The binder covers a compact patch of a DUF4390 domain-containing protein from unclassified Acidobacteriota. The patch consists of stretches of strand and their adjoining loops, and it mixes hydrophobic, polar and charged side chains.

Target sequence: MTTPRRRFGVLMLLWSAAAATLLAADVRVTPLVSEGRVYASFTAPDSYTPEVREAVQSGLPTTLTFFVELRQASVIWFDHTVASVTVASSIKYDTLTRAFLVSKMTDGQVFSSRGTDKEADVRAWATEFERVSLSNGDNLEPNGEYYVRVRMRASPRRSFSLWPWGRDDAAGRADFTFIR

The binder is an antibody Fv, with its VH and VL chains each numbered sequentially.

Starting design: VH: DVQLQESGPSLVKPSQTLSLTCSVTGDSITSDAWSWIRKFPGNRLEYMGYVDYDGDTKYNPSLKSRISITRDTSKNQYYLDLNSVTTEDTATYYCANIRFSYWGQGTLVTVSA VL: DIVLTQSPATLSVTPGNSVSLSCRASQSVLVLFHWYQQKSHESPRLLIKYSETLESGIPSRFRGRGRGTRFRLSINSVETEDFGMYFCQQTFGFPVTFGGGTKLEIK

The two are predicted to dock like this:
């Protein structure tokens, strides 16, 4: 005589684990065509997360990296990248002086550095980029369909993320028609 | 309103220890890190060292065997001791916070026989 | 030690005119670079922090610029209270170091 046993505890544990995944924050992207060139401006206000803030305030050098792509949409074929640029904000907090240094970079080259005693300045400076140059407009088809895609990743990462969902900590996209 | 005031002797003999006090008002001495700086005749400024939030110190290597910076949190004061002085230690001595946003008025200390 | 070299040593100016002071670091200090004014018998007064940020209460006629090894302080329309000594400072490396100073005097 053998009676099957009921197993109830395992299912409850699986539900707890599923709640830990977070969606990428929004990056607000604004394409701009000016003086014959394509630019993008963007803001990522939610990318300065509590986890990033904690890392910064502990004195851990922290970088927010933004991968900016100009892509051409195709009805018939694959979308393709017309231009790409990597921009980044590096944040260093000095626990002795209690001051922040924010350095902003394009393709690894620092173009701006600012110091402040105010964390609010850091949040604003590190998450906003204006007029990031992408491409000469001569390389684009008149009335062609394009979009700018921005993906962001903070480093170093404080905790392990599920691989497919943790690659981009923030993302955004803006479509436009190129008009001469 | 944070204020700093140096005090101590204005004349010290060679080979003696130069001892100065910085009195801090308007904030707790434990809420910041604190420095000593001196200005020689001829306008040369030299950073001497600091005491931090936990009472730990760091000194200019040019002074390492002669300098001591201490603090007394109950009196809200911190101190400079400079041993074995010579006439080359004649300078105006300043206290300041670690960001140099607050300075004392300075005190001239002359080392002569 | 990071050496800061200020130039010129003395700068004579008529009030109302504009001037510029230079400071060069022996190695990059990023923007951890600051400017001070010191008048006779006074303590140094912080003017510019982090190369270009004006300290609270400092008149807007003062401007700083520079990054790395070369820094400048500009004073637009010098006023009579601006005469005195000016020192540059770096806080990138330890020990903290100062430049030798520029004396701004009436022409």

Every structure and every effect on binding described here comes from computation, not experiment.

At the start, VH meets target Leu96, Thr97 and Arg98, while VL lies over Ala99, Leu101, Phe111 and the stretch from Ser113 to Asp117. Binder residues carry a VH or VL label, and all others belong to the target. Each step is compared with the working design, the best so far.

## Step 1: Both chains

Should we worry that VH Asp52→Ser, VH Arg99→Tyr, VL Leu30→Ile and VL Tyr50→Leu might wreck binding?

Result: Yes, binding is predicted to worsen sharply.

VH Asp52 only grazes Leu96, but VH Arg99 hydrogen-bonds to the Thr97 backbone, VL Leu30 rests on Leu101, and VL Tyr50 covers Ala99, Gly115 and Thr116. The variant has no reliable placement on the target, so its contacts are unknown and no single mutation can be blamed.

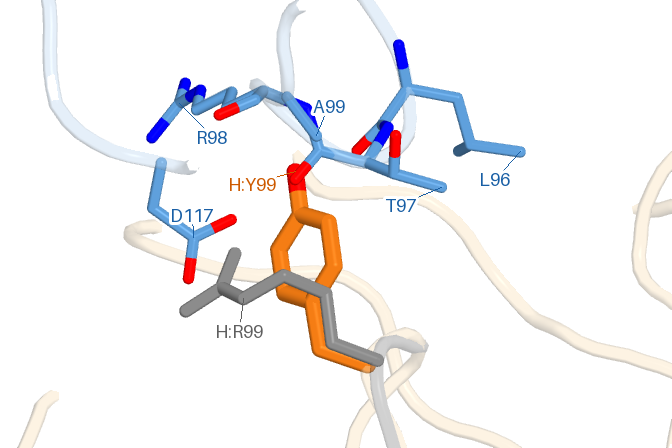
VH Arg99→Tyr is overlaid on the earlier pose near Leu96, Thr97, Arg98, Ala99 and Asp117, with the old side chain gray, the new one orange and target residues blue. The close-ups each come from a single predicted structure, whose polar contacts are dashed; some don't hold up in repeat predictions, and the text doesn't count them.

## Step 2: VH position 98

Does VH Ile98→Ser compromise binding relative to the working design?

Result: Yes, predicted binding falls steeply.

This CDR-H3 isoleucine packs against Leu96 and Thr97. With serine, no dependable complex emerges, probably because a small polar side chain cannot replace that hydrophobic contact.

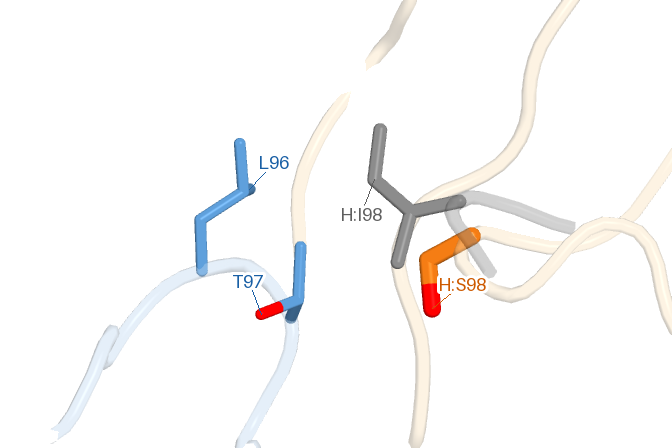
VH Ile98→Ser is overlaid on the earlier pose beside Leu96 and Thr97.

## Step 3: CDR-H2 and CDR-H3

Should VH Tyr50→His, VH Asp52→Asn, VH Tyr53→Phe and VH Arg99→Glu go into affinity maturation?

Result: No, together they are predicted to undermine binding severely.

Both tyrosines lean on Leu96, and VH Tyr53 also hydrogen-bonds to its backbone, which a phenylalanine side chain cannot do. Glutamate puts a negative charge where VH Arg99 touches Asp117. Either could contribute, but the variant's pose is too uncertain to tell.

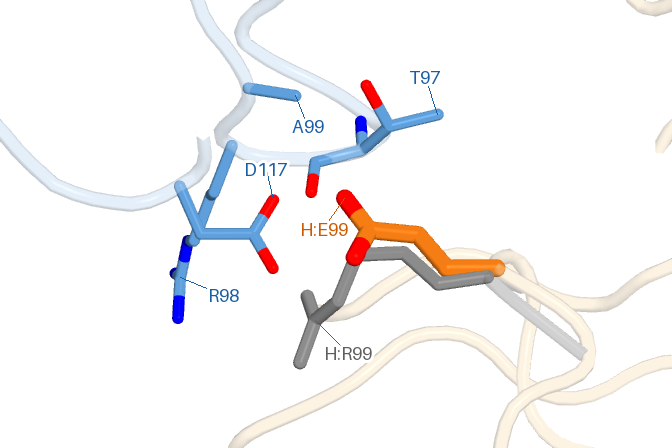
VH Arg99→Glu is overlaid on the earlier pose near Thr97, Arg98, Ala99 and Asp117.

## Step 4: VH position 99

In what direction, if any, does VH Arg99→Tyr alone move binding?

Result: Far downward, according to the prediction.

The arginine touches Thr97 and Asp117 and hydrogen-bonds to the Thr97 backbone. A rigid, uncharged ring probably cannot do the same, and no convincing pose results. This mutation could by itself account for step 1.

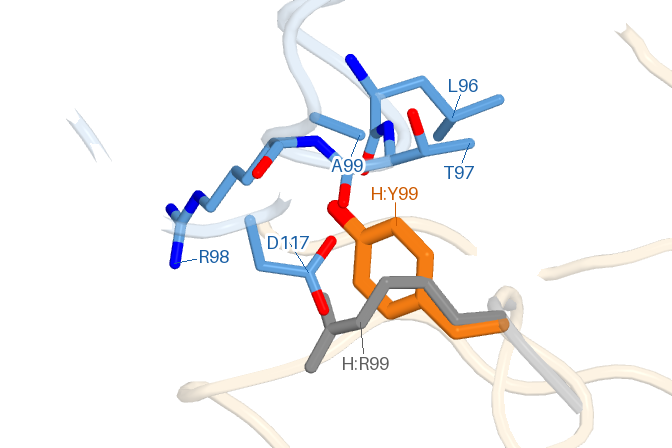
VH Arg99→Tyr is overlaid on the earlier pose among Leu96, Thr97, Arg98, Ala99 and Asp117.

## Step 5: VL position 50

Is binding lost with VL Tyr50→Phe?

Result: No, predicted binding improves, and this variant becomes the working design.

Both rings in this CDR-L2 position lie on Ala99, Gly115 and Thr116, so the contacts do not explain the gain. Perhaps a plain ring suits this patch better because it has no hydroxyl needing water or a hydrogen-bond partner.

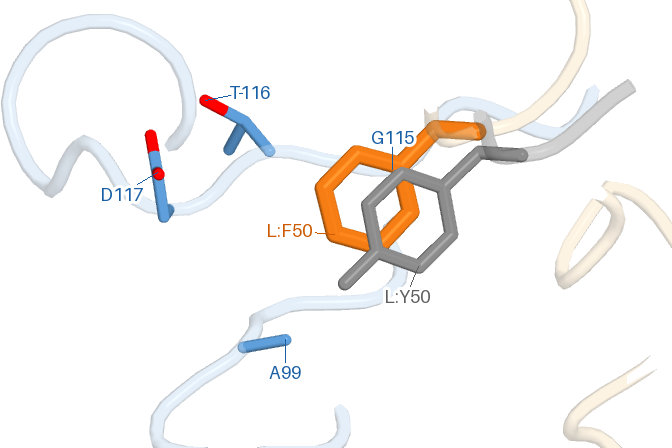
VL Tyr50→Phe is shown with Ala99, Gly115, Thr116 and Asp117.

## Step 6: Threonine at VL 50

What happens to binding when the binder carries VL Phe50→Thr?

Result: Predicted binding deteriorates greatly.

The phenyl ring spans Ala99, Gly115 and Thr116, and glycine, having no side chain, leaves backbone exposed for a flat ring to cover. Threonine is probably too short, and the variant finds no clear pose.

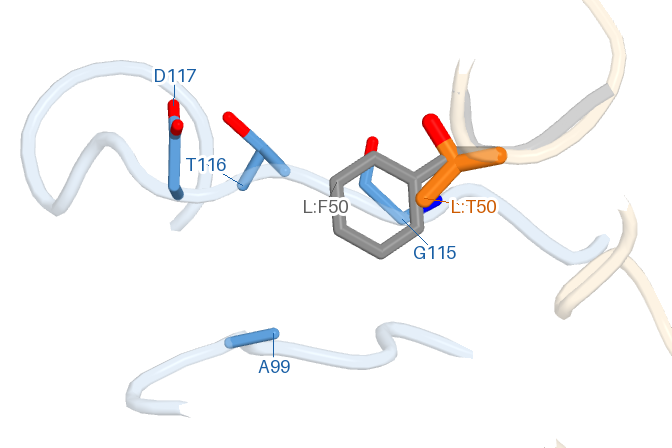
VL Phe50→Thr is overlaid on the earlier pose near Ala99, Gly115, Thr116 and Asp117.

## Step 7: Four CDRs

Is there reason to fear that VH Ser31→Trp, VH Tyr50→Met, VL Val31→Gln and VL Phe50→Lys might spoil binding?

Result: Yes, binding is expected to be much weaker.

VH Ser31 makes a backbone hydrogen bond to Arg98, and VL Val31 touches Ser113 and Arg114. The set also removes the rings over Leu96 and Gly115, a plausible cause, although the variant cannot be positioned well enough to check.

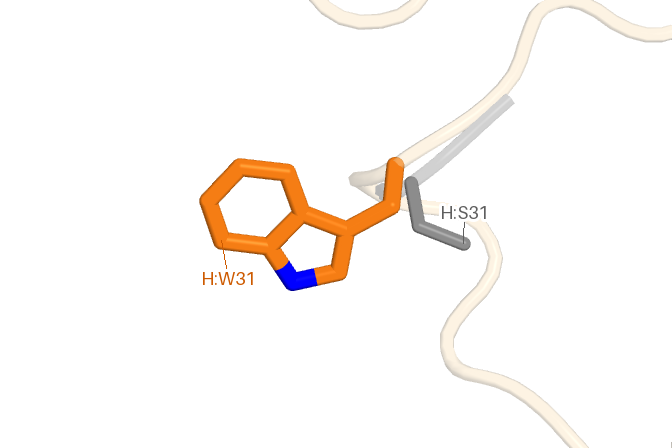
VH Ser31→Trp is overlaid on the earlier pose, with no target residue near enough to draw.

## Step 8: Serine at VL 50

Does VL Phe50→Ser weaken the working design's hold on the target?

Result: Yes, the predicted loss is large.

Serine offers even less surface than threonine to Ala99, Gly115 and Thr116, and again the pose is unresolved. These two single mutations suggest that the position needs a broad side chain.

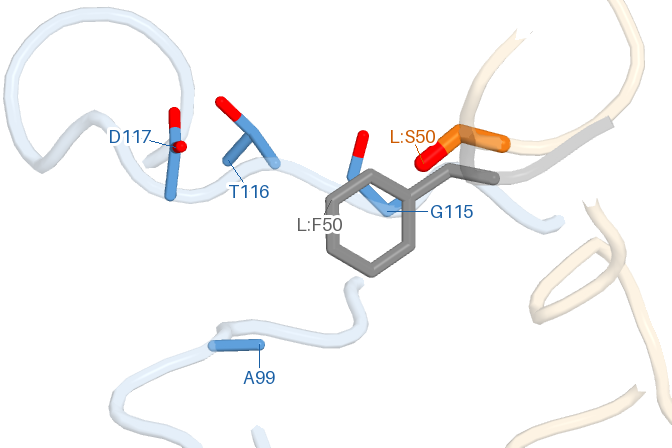
VL Phe50→Ser is overlaid on the earlier pose beside Ala99, Gly115, Thr116 and Asp117.

## Step 9: Hydrophobic replacements

Do VH Ser31→Trp, VH Tyr50→Ile, VH Asp52→Trp and VL Glu52→Leu belong in a maturation round?

Result: No, the set is predicted to damage binding badly.

VL Glu52 has no lasting contact to lose. In VH, two bulky tryptophans may crowd the region around Leu96 and Arg98, while isoleucine removes a ring from Leu96. Without a trustworthy pose, these remain guesses.

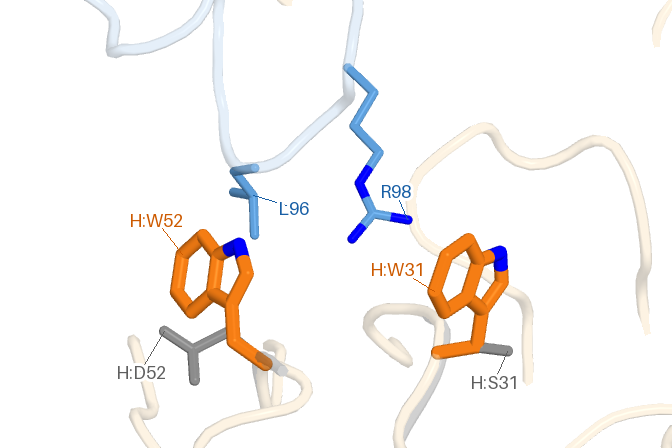
VH Ser31→Trp and VH Asp52→Trp are overlaid on the earlier pose near Leu96 and Arg98.

## Step 10: Polar replacements

Which way, if any, do VH Asp56→Asn, VL Val31→Asn, VL Glu52→Asp and VL Thr91→Ser move binding?

Result: Upward in the prediction, so all four join the working design.

Where VL Val31 touched Ser113 and Arg114, asparagine packs on Arg114 and Gly115 and hydrogen-bonds to the Gly115 backbone. VL Asp52 forms a salt bridge with Arg114 that the longer glutamate did not make. The other two positions have no consistent target contact before or after.

Elsewhere, VL Leu30 gains contact with Ser113, and VH Tyr53 stops packing on Arg98. VH Arg99 now lies against Arg98 despite their like charges. The new polar bonds are a likely source of the gain, but no mutation is tested alone.

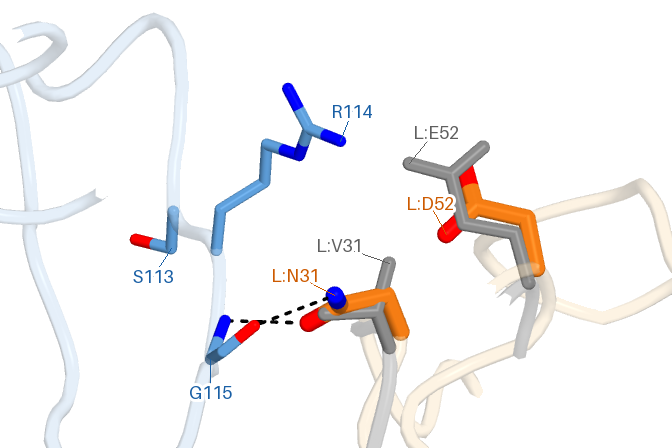
VL Val31→Asn and VL Glu52→Asp are shown with Ser113, Arg114 and Gly115, the old binder overlaid on the new pose.

## Step 11: VH position 31

Is binding lost with VH Ser31→Asn?

Result: No, predicted binding is about the same, and the working design keeps serine.

Both residues make the CDR-H1 backbone hydrogen bond to Arg98, which probably explains why this modest side-chain change matters little.

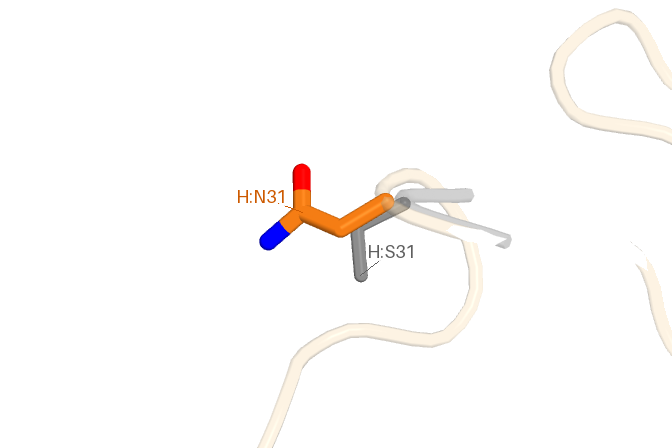
VH Ser31→Asn is shown, with no target residue close enough to draw.

## Step 12: The VH contacts

What becomes of binding with VH Tyr50→Trp, VH Tyr53→Glu, VH Ile98→Thr and VH Arg99→Asp?

Result: It is predicted to deteriorate drastically.

VH Tyr53 now hydrogen-bonds to Arg98 and the backbones of Thr95 and Leu96. Both tyrosines pack on Leu96, while VH Ile98 and VH Arg99 press on Thr97. Acidic residues might seem good partners for Arg98, but this set probably sacrifices too much packing, and no credible complex forms.

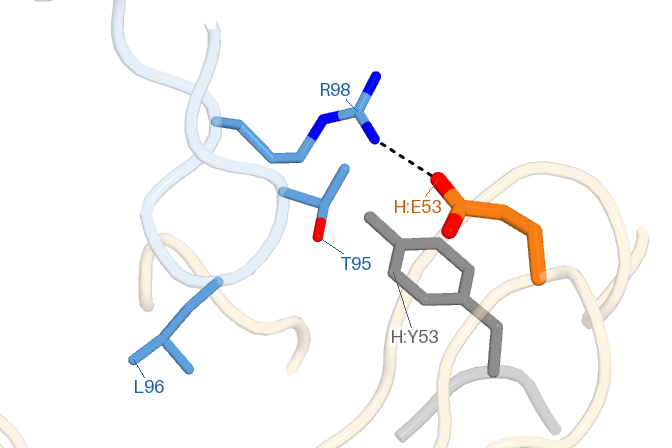
VH Tyr53→Glu is shown with Thr95, Leu96 and Arg98.

## Step 13: The VL contacts

Should we be concerned for binding with VL Leu32→Ser, VL Lys49→Glu, VL Phe50→Leu and VL Asp52→Tyr?

Result: Yes, a major decline is predicted.

VL Leu32 only brushes Gly115. The framework residue VL Lys49, however, forms a salt bridge with Asp117, which glutamate would tend to repel. The set also removes the phenyl ring and the charge paired with Arg114. The pose is indeterminate, and these effects cannot be separated.

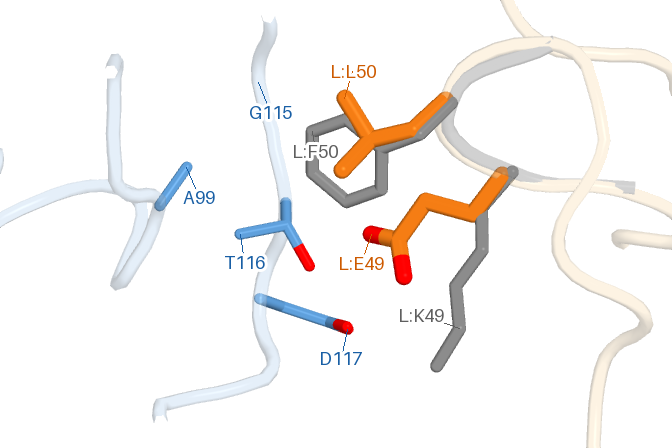
VL Phe50→Leu and VL Lys49→Glu are overlaid on the earlier pose near Ala99, Gly115, Thr116 and Asp117.

## Step 14: Three CDRs

Do VH Tyr53→His, VL Asn31→Tyr, VL Phe50→Ile and VL Thr53→Lys compromise binding?

Result: Yes, modelled binding is far poorer.

VL Thr53 scarcely reaches Lys118, but lysine would bring like charges together. The other mutations replace two hydrogen-bonding side chains and the ring over Gly115. Any of them could matter, since the variant yields no reliable pose.

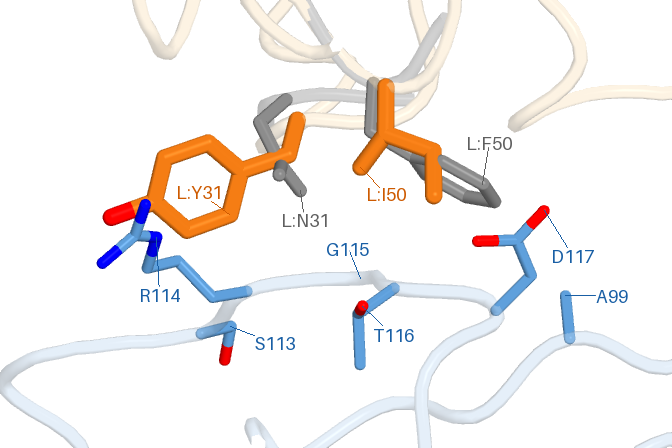
VL Phe50→Ile and VL Asn31→Tyr are overlaid on the earlier pose near Ala99 and Ser113 through Asp117.

## Step 15: Tyrosine at VL 50

Should VL Phe50→Tyr go into affinity maturation?

Result: No, it is predicted to weaken binding.

Tyrosine keeps the ring's contacts with Gly115, Thr116 and Asp117 but loses Ala99. It did reach Ala99 in the starting design, so that loss may not be the whole reason. Together with step 5, this suggests that the hydroxyl is unwelcome in both backgrounds.

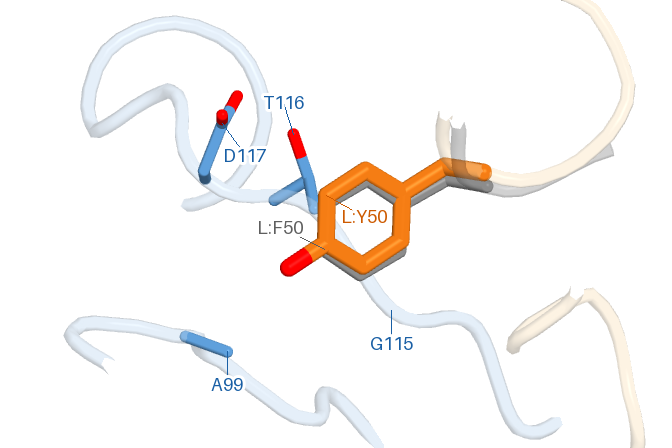
VL Phe50→Tyr is shown with Ala99, Gly115, Thr116 and Asp117.

## The final design

The best design comes from step 10 and carries VH Asp56→Asn, VL Val31→Asn, VL Tyr50→Phe, VL Glu52→Asp and VL Thr91→Ser. It is predicted to bind better than the starting design, with moderate confidence in the modelled interface.

Final sequence: VH: DVQLQESGPSLVKPSQTLSLTCSVTGDSITSDAWSWIRKFPGNRLEYMGYVDYDGNTKYNPSLKSRISITRDTSKNQYYLDLNSVTTEDTATYYCANIRFSYWGQGTLVTVSA VL: DIVLTQSPATLSVTPGNSVSLSCRASQSVLNLFHWYQQKSHESPRLLIKFSDTLESGIPSRFRGRGRGTRFRLSINSVETEDFGMYFCQQSFGFPVTFGGGTKLEIK

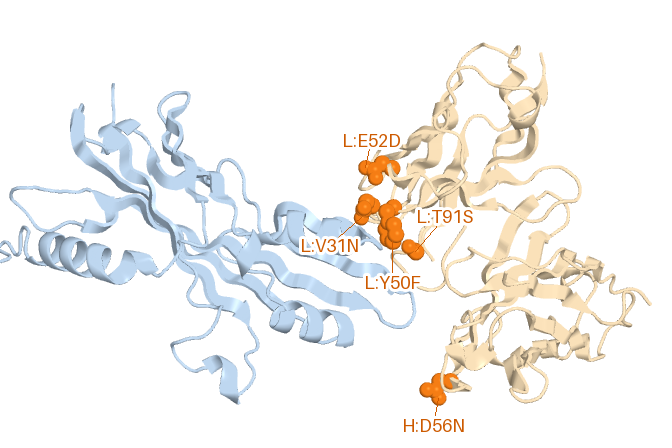
The final complex shows the target in pale blue, the binder in pale orange and the side chains changed from the start as orange spheres.

## What this target wants

Around Leu96 to Arg98, the predictions favor hydrophobic bulk at VH Ile98 and a long hydrogen-bond donor at VH Arg99, each supported by a single mutation. VH Tyr50 and VH Tyr53 cover Leu96, though they are only ever changed in groups. VH position 31 accepts serine or asparagine.

Over Ala99, Gly115 and Thr116, they favor phenylalanine at VL 50. Around that ring, the best model has VL Asn31 bonding to the Gly115 backbone, VL Asp52 pairing with Arg114 and VL Lys49 pairing with Asp117, although their separate contributions are untested.

The predictions argue against small polar residues at VH 98 or VL 50, tyrosine at VH 99, and a hydroxyl on the VL 50 ring. They also disfavor replacing several contact residues at once with side chains of very different size or charge.